# Design review of a minibinder against ArsC2

The starting design was an 81-residue minibinder that laid two helices against the bacterial arsenate-mycothiol transferase ArsC2. All structures were generated by a model, and all effects on binding were predicted from them rather than measured.

Target sequence: MAQVLFVCVHNAGRSQMAKALFNHLARQRGLPFRAESAGTQPAPHIHPTVAETMREVGIDLSLEHPKALTDAMVRQAQRVIVMGCAVDTQACPAILLRDVEDWGLPDPKDLPLPQVRAIRDTVRQKVEALLTQLEAEGAGQRV

Starting binder sequence: NKSPEERREEEFERRARRLYKASVKRLRKLLENGKDLKELKKAYEFAQRLREILEEMFGEELPEDDELFAKAEAKIKELEQ

On the binder's first helix, Phe12 sat among target Arg75, Ala94, Leu97 and Arg98. Binder Glu9 and Arg15 formed salt bridges with target Arg75 and Asp99, respectively. Binder Arg8 hydrogen-bonded to the backbone of target Ala77, and binder Leu19 lay against target Leu96 and Leu97.

On the second helix, Lys42, Phe46, Arg49 and Leu50 lined the target stretch from Gln90 to Leu96. Binder Arg49, Ile53 and Met57 met target Asp71, while Met57 and Phe58 rested on target Arg75.

Each mutant was built on the best design so far, called the template. Swapped residues always belong to the binder.

## Arg8 to Gln, Phe12 to Tyr, Ala47 to Ile, Ile53 to Lys

Predicted binding was greatly reduced by these swaps, and the starting design remained the template. The mutant could not be placed reliably on the target. Tyrosine added a hydroxyl where Phe12 had nestled against target Ala94 and Leu97, and glutamine shortened the side chain that had reached target Ala77. Either could have contributed, as could the new charge at position 53.

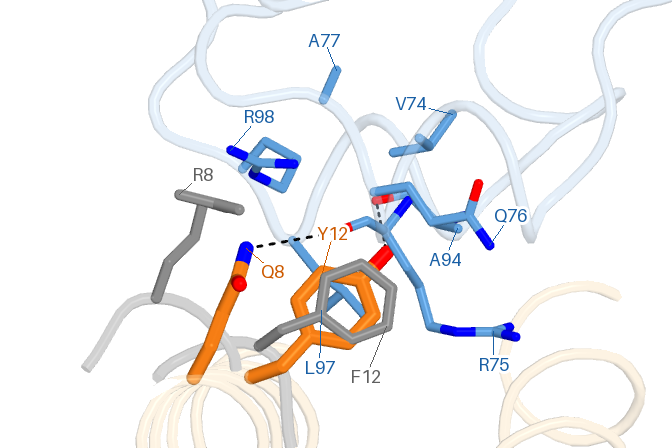
Phe12 to Tyr and Arg8 to Gln near target Arg75, Ala77, Leu97 and Arg98, with old side chains gray, new ones orange and target residues blue. The close-ups each come from a single predicted structure, whose polar contacts are dashed; the text follows the consensus of the predictions, so the two can differ.

## Arg15 to Ala, Leu50 to Asp, Phe58 to Lys

This mutant gave a large predicted loss. Its bound position was uncertain, but the old contacts suggested reasons. Alanine could not keep the salt bridge to target Asp99, aspartate put a charge where leucine had covered target Pro93, and lysine risked repelling target Arg75.

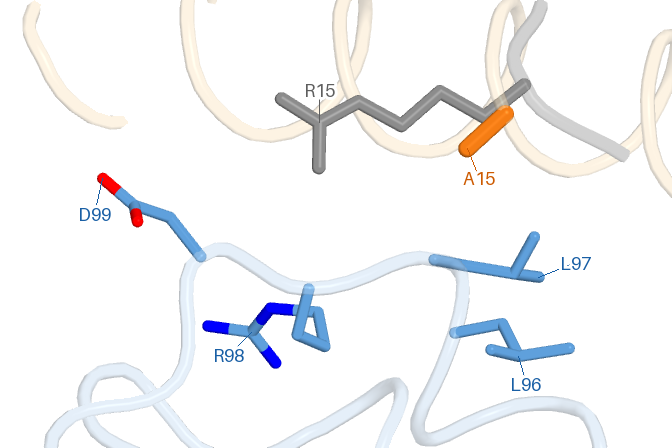
Arg15 to Ala beside target Leu96, Leu97, Arg98 and Asp99.

## Glu9 to Asp, Met57 to Phe

Computed binding went up with this pair, which entered the template. The shorter Asp9 kept the salt bridge to target Arg75 but no longer lay along it. Phe57 retained methionine's contacts with target Asp71 and Arg75 and added Ala72, while binder Ile53 gained target Ala94 and Leu97. Fuller packing around the rigid ring was a plausible cause, although neither swap was tested alone.

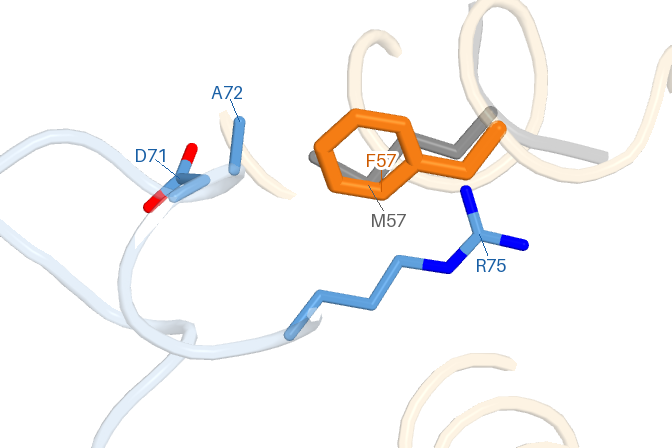
Met57 to Phe beside target Asp71, Ala72 and Arg75.

## Asp9 to Asn, Glu45 to Gln, Arg49 to Gln

The predicted effect of these three amides was negative, so they were dropped. Asn9 lost the salt bridge to target Arg75, and binder Phe58 also slipped off that arginine. Gln49 lost the bridge to target Asp71, and its hydrogen bond moved from the backbone of target Ala91 to that of Gln90. Position 45 stayed peripheral. Giving up both charge pairs together may have been the cost.

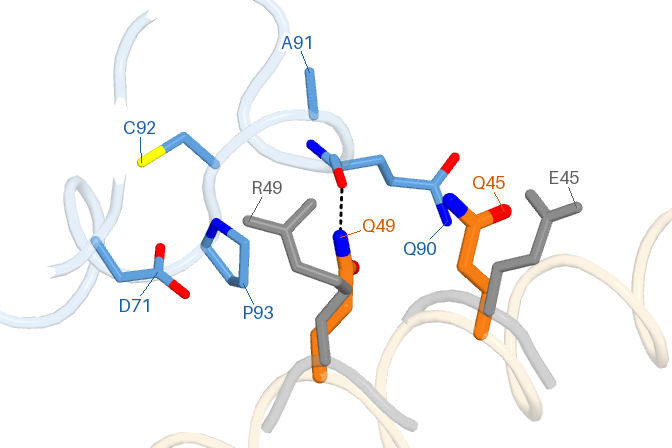
Arg49 to Gln and Glu45 to Gln near target Asp71, Gln90, Ala91 and Pro93.

## Phe12 to Leu, Arg49 to Glu, Ile53 to Lys

Computed binding went down sharply, and no dependable complex emerged. Leucine offered less surface than the Phe12 ring, and Glu49 would have faced the like charge of target Asp71. Lys53 might have paired with that aspartate, but probably suited target Ala94 and Leu97 poorly.

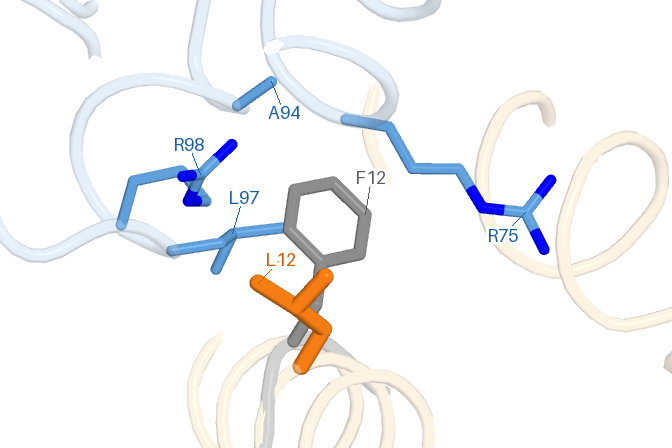
Phe12 to Leu, laid onto the template's pose, among target Arg75, Ala94, Leu97 and Arg98.

## Asp9 to Glu, Arg15 to Leu, Phe46 to Met, Phe58 to Trp

Together these swaps had a strongly negative predicted effect, leaving the binder's placement unresolved. Glu9 had been accommodated in the starting design, so suspicion fell on the others. Leu15 could not pair with target Asp99, Met46 removed a ring from target Pro93 and Leu96, and Trp58 needed more room beside target Arg75.

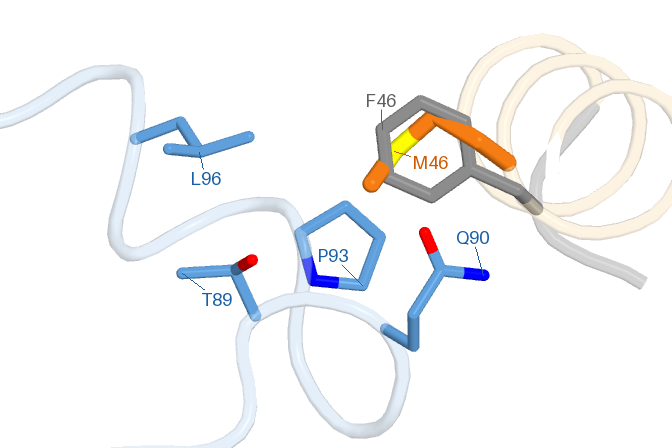
Phe46 to Met beside target Thr89, Gln90, Pro93 and Leu96.

## Arg8 to Glu, Phe12 to Ile, Arg15 to Leu, Leu50 to Lys

A large predicted loss followed, with no trustworthy docking. Glu8 could in principle have relieved the repulsion between Arg8 and target Arg98. Any such benefit was apparently outweighed in a mutant that also lost the Phe12 ring and the bridge to target Asp99, and brought a charge toward target Pro93.

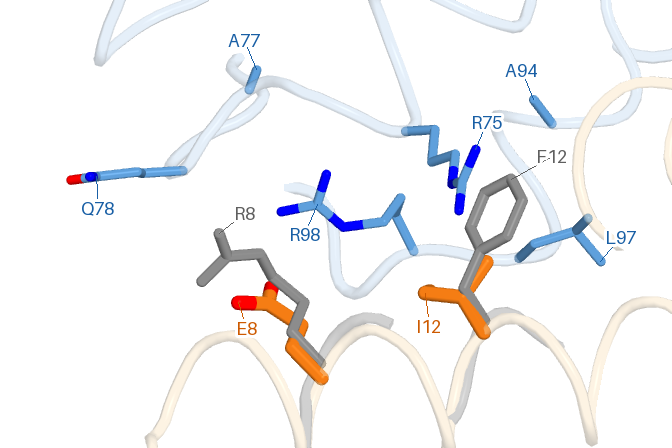
Phe12 to Ile and Arg8 to Glu, overlaid on the template's pose, near target Arg75, Gln78, Leu97 and Arg98.

## Lys42 to Ala, Phe58 to Gln

Predicted binding was reduced, and the template stood. Ala42 still hydrogen-bonded to target Gln90, since that bond used the binder's backbone. Gln58 made no lasting contact with target Arg75, and its neighbours loosened too: binder Phe57 left target Asp71 and Ala72, and binder Ile53 left target Ala94. The ring at 58 may have steadied this whole end of the helix.

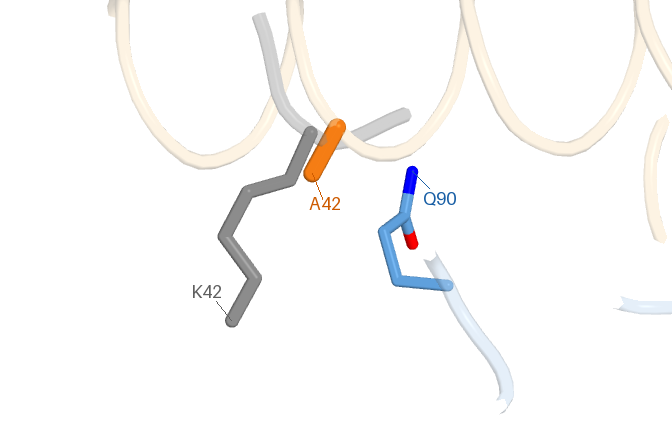
Lys42 to Ala beside target Gln90.

## Ala16 to Gly, Glu45 to Ser, Phe58 to Tyr

This combination brought a predicted gain and became the template. Tyr58 hydrogen-bonded to target Arg75, where phenylalanine had only rested against it. Gly16 kept just a trace of alanine's contact with target Leu97, and position 45 still only grazed target Gln90. The new hydrogen bond was the most visible explanation, but it was not isolated.

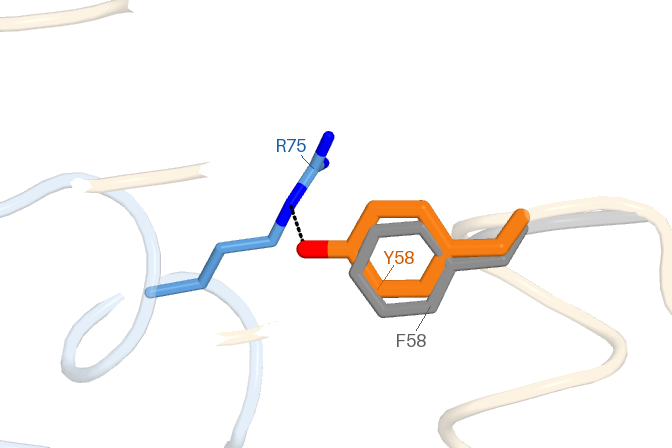
Phe58 to Tyr beside target Arg75.

## Phe12 to Tyr, Gly16 to Ala, Leu19 to Met, Arg49 to Tyr

Predicted binding was much reduced in this mutant. Tyr12 lost contact with target Ala94, and Tyr49 replaced the salt bridge to target Asp71 with a hydrogen bond and packing. Positions 16 and 19 kept their partners. Elsewhere, binder Lys42 and Phe46 let go of target Gln90, binder Leu50 moved from target Pro93 to Leu97, and binder Glu11 approached the like-charged target Asp99. The tyrosines may have shifted the binder unfavorably, despite a new bond from its Arg15 to the backbone of target Arg98.

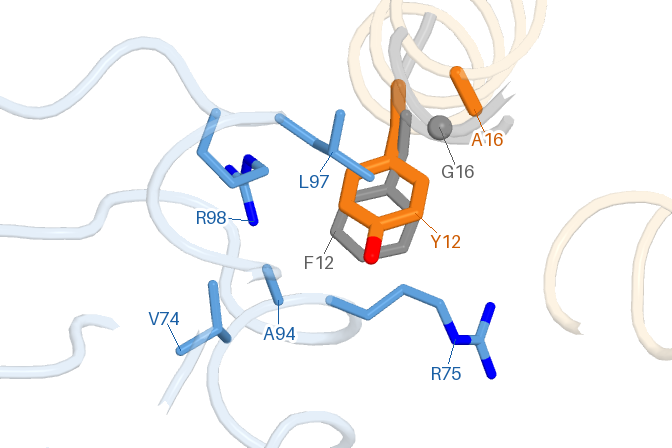
Phe12 to Tyr and Gly16 to Ala near target Arg75, Ala94, Leu97 and Arg98.

## Arg8 to Leu, Phe12 to Tyr, Arg49 to Ala

These swaps sent computed binding steeply down, and the model settled on no clear arrangement. Leu8 could not donate arginine's hydrogen bond to target Ala77, nor could Ala49 replace the polar links to target Asp71 and Ala91. The hydroxyl at position 12 may again have fitted poorly.

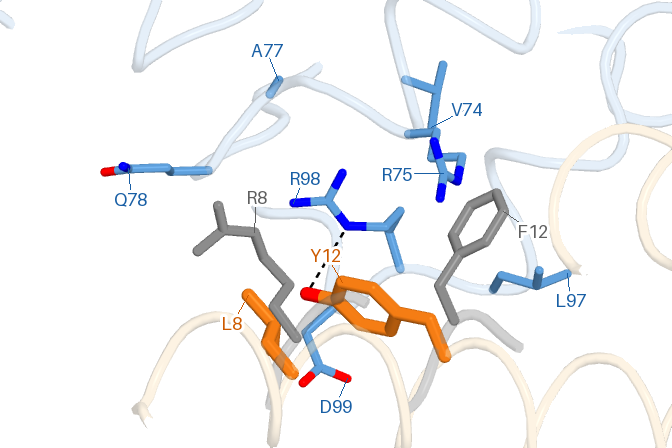
Phe12 to Tyr and Arg8 to Leu near target Arg75, Ala77, Gln78 and Arg98.

## Arg8 to Tyr, Phe12 to Tyr, Gly16 to Glu, Phe57 to Val

The predicted effect was strongly negative, and new contacts could not be assigned. Beyond altering positions 8 and 12, the mutant put an acid beside the nonpolar target Leu97. Valine was probably too short to span target Asp71, Ala72 and Arg75 as Phe57 had.

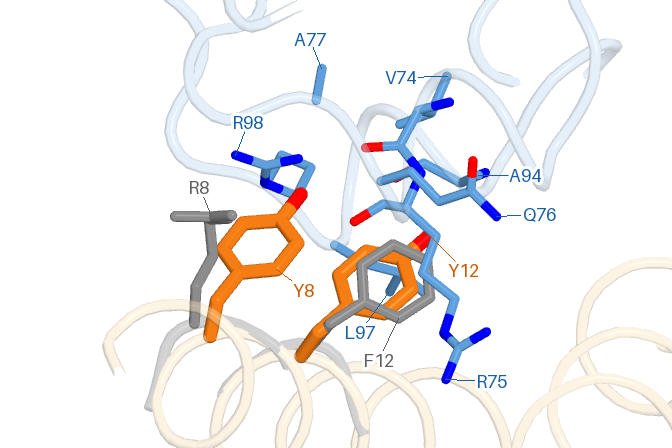
Arg8 to Tyr and Phe12 to Tyr, laid onto the template's pose, near target Arg75, Ala77, Ala94 and Arg98.

## Phe46 to Gln, Ile53 to Phe

This pair produced a large predicted loss and no reliable binding mode. Glutamine replaced the hydrophobic cover over target Pro93 and Leu96 with a polar amide. Phenylalanine may have overfilled the space Ile53 occupied among target Asp71, Ala94 and Leu97.

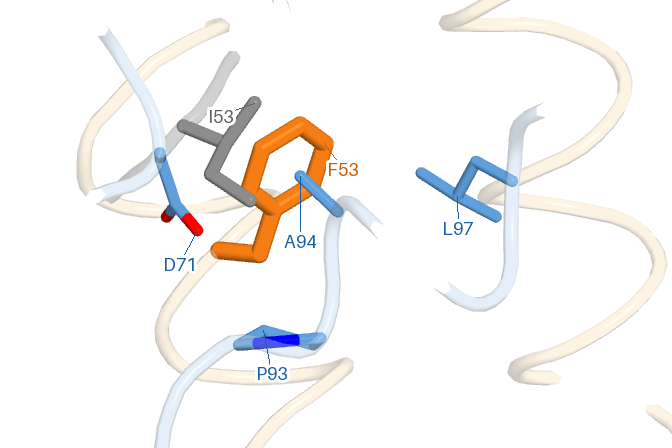
Ile53 to Phe among target Asp71, Pro93, Ala94 and Leu97.

## Phe12 to Gln, Arg15 to Met

Computed binding went far down with these first-helix swaps, and the complex was poorly defined. Both original residues had touched target Leu97. Losing the aromatic ring along with the salt bridge to target Asp99 likely undermined that patch from both sides.

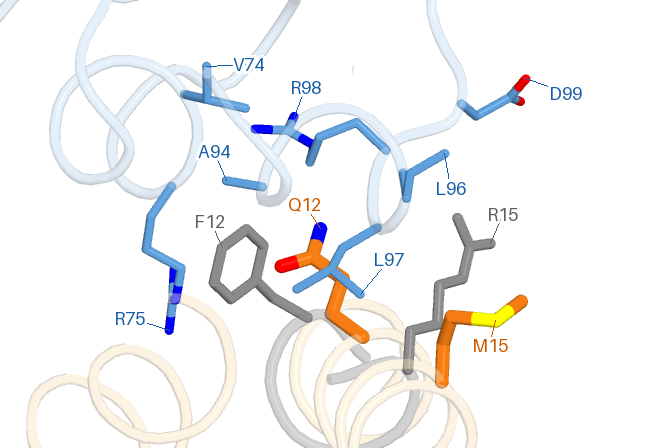
Phe12 to Gln and Arg15 to Met near target Arg75, Ala94, Leu97 and Asp99.

## Lys38 to Glu, Ala47 to Thr, Arg49 to Gln, Glu52 to Arg

Predicted binding was improved, and all four swaps joined the template. Positions 38, 47 and 52 had no persistent target contact before or after. Gln49 again stayed on target Pro93 and bonded to the backbone of Gln90, giving up Asp71 and Ala91, while binder Lys42 gained packing against target Gln90. These contacts did not clearly explain the gain. Gln49 had also appeared in a predicted loss, so its value seemed to depend on the accompanying swaps, or to be masked by them.

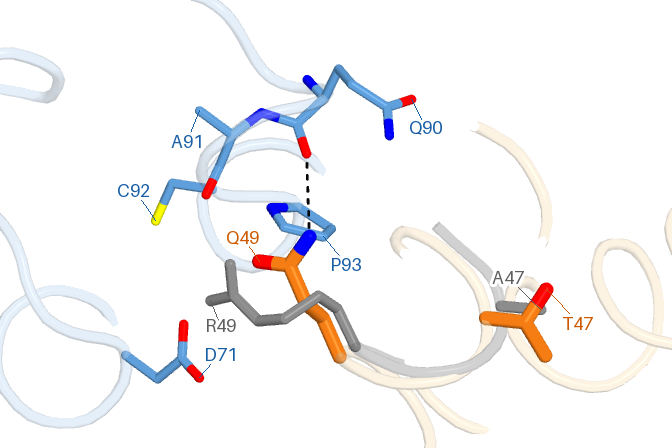
Arg49 to Gln and Ala47 to Thr, with target Asp71, Gln90, Ala91 and Pro93.

## Arg18 to Gln, Glu56 to Asp, Leu62 to Tyr

Predicted binding was essentially unchanged, and the template was kept. Helix positions 18 and 56 and loop position 62 did not steadily engage the target in either form, consistent with the neutral result.

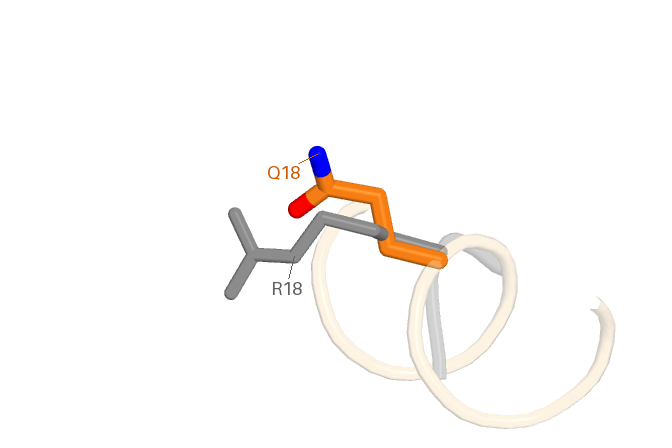
Arg18 to Gln, with no target residue near enough to draw.

## The final design

The best design carried Glu9 to Asp, Ala16 to Gly, Lys38 to Glu, Glu45 to Ser, Ala47 to Thr, Arg49 to Gln, Glu52 to Arg, Met57 to Phe and Phe58 to Tyr. Its predicted binding was greatly improved over the start, and its interface was modelled with confidence.

Final binder sequence: NKSPEERRDEEFERRGRRLYKASVKRLRKLLENGKDLEELKKAYSFTQQLRRILEEFYGEELPEDDELFAKAEAKIKELEQ

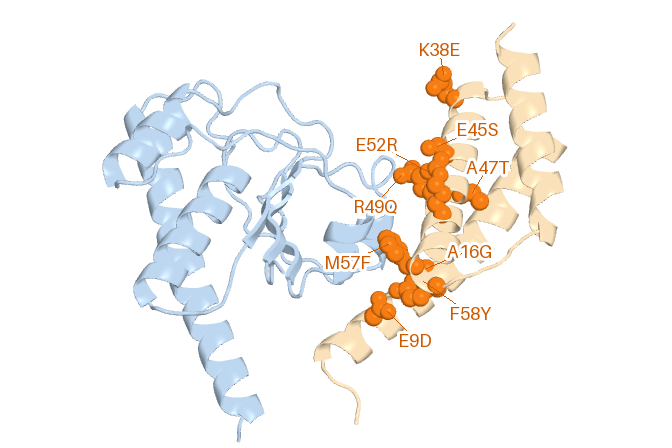
The final complex, with the target pale blue, the binder pale orange and side chains that differ from the start as orange spheres.

## What the predictions favored

The predictions favored hydrophobic cover over target Pro93, Ala94, Leu96 and Leu97, supplied by binder Phe12, Leu19, Phe46, Leu50 and Ile53. Around it they favored an acid at binder position 9 for target Arg75, Arg15 for target Asp99, and Arg8 near the backbone of target Ala77. Aromatic rings suited binder positions 57 and 58, with tyrosine at 58 adding a hydrogen bond. Position 49 accommodated arginine or glutamine, each bonding to the target backbone.

The changes to avoid were replacing Phe12, even with tyrosine, removing Arg8, Arg15 or Phe46, charging position 50 or 53, and enlarging 53. Each appeared only in mutants with large predicted losses, though always beside other swaps, so their individual costs remained inferences.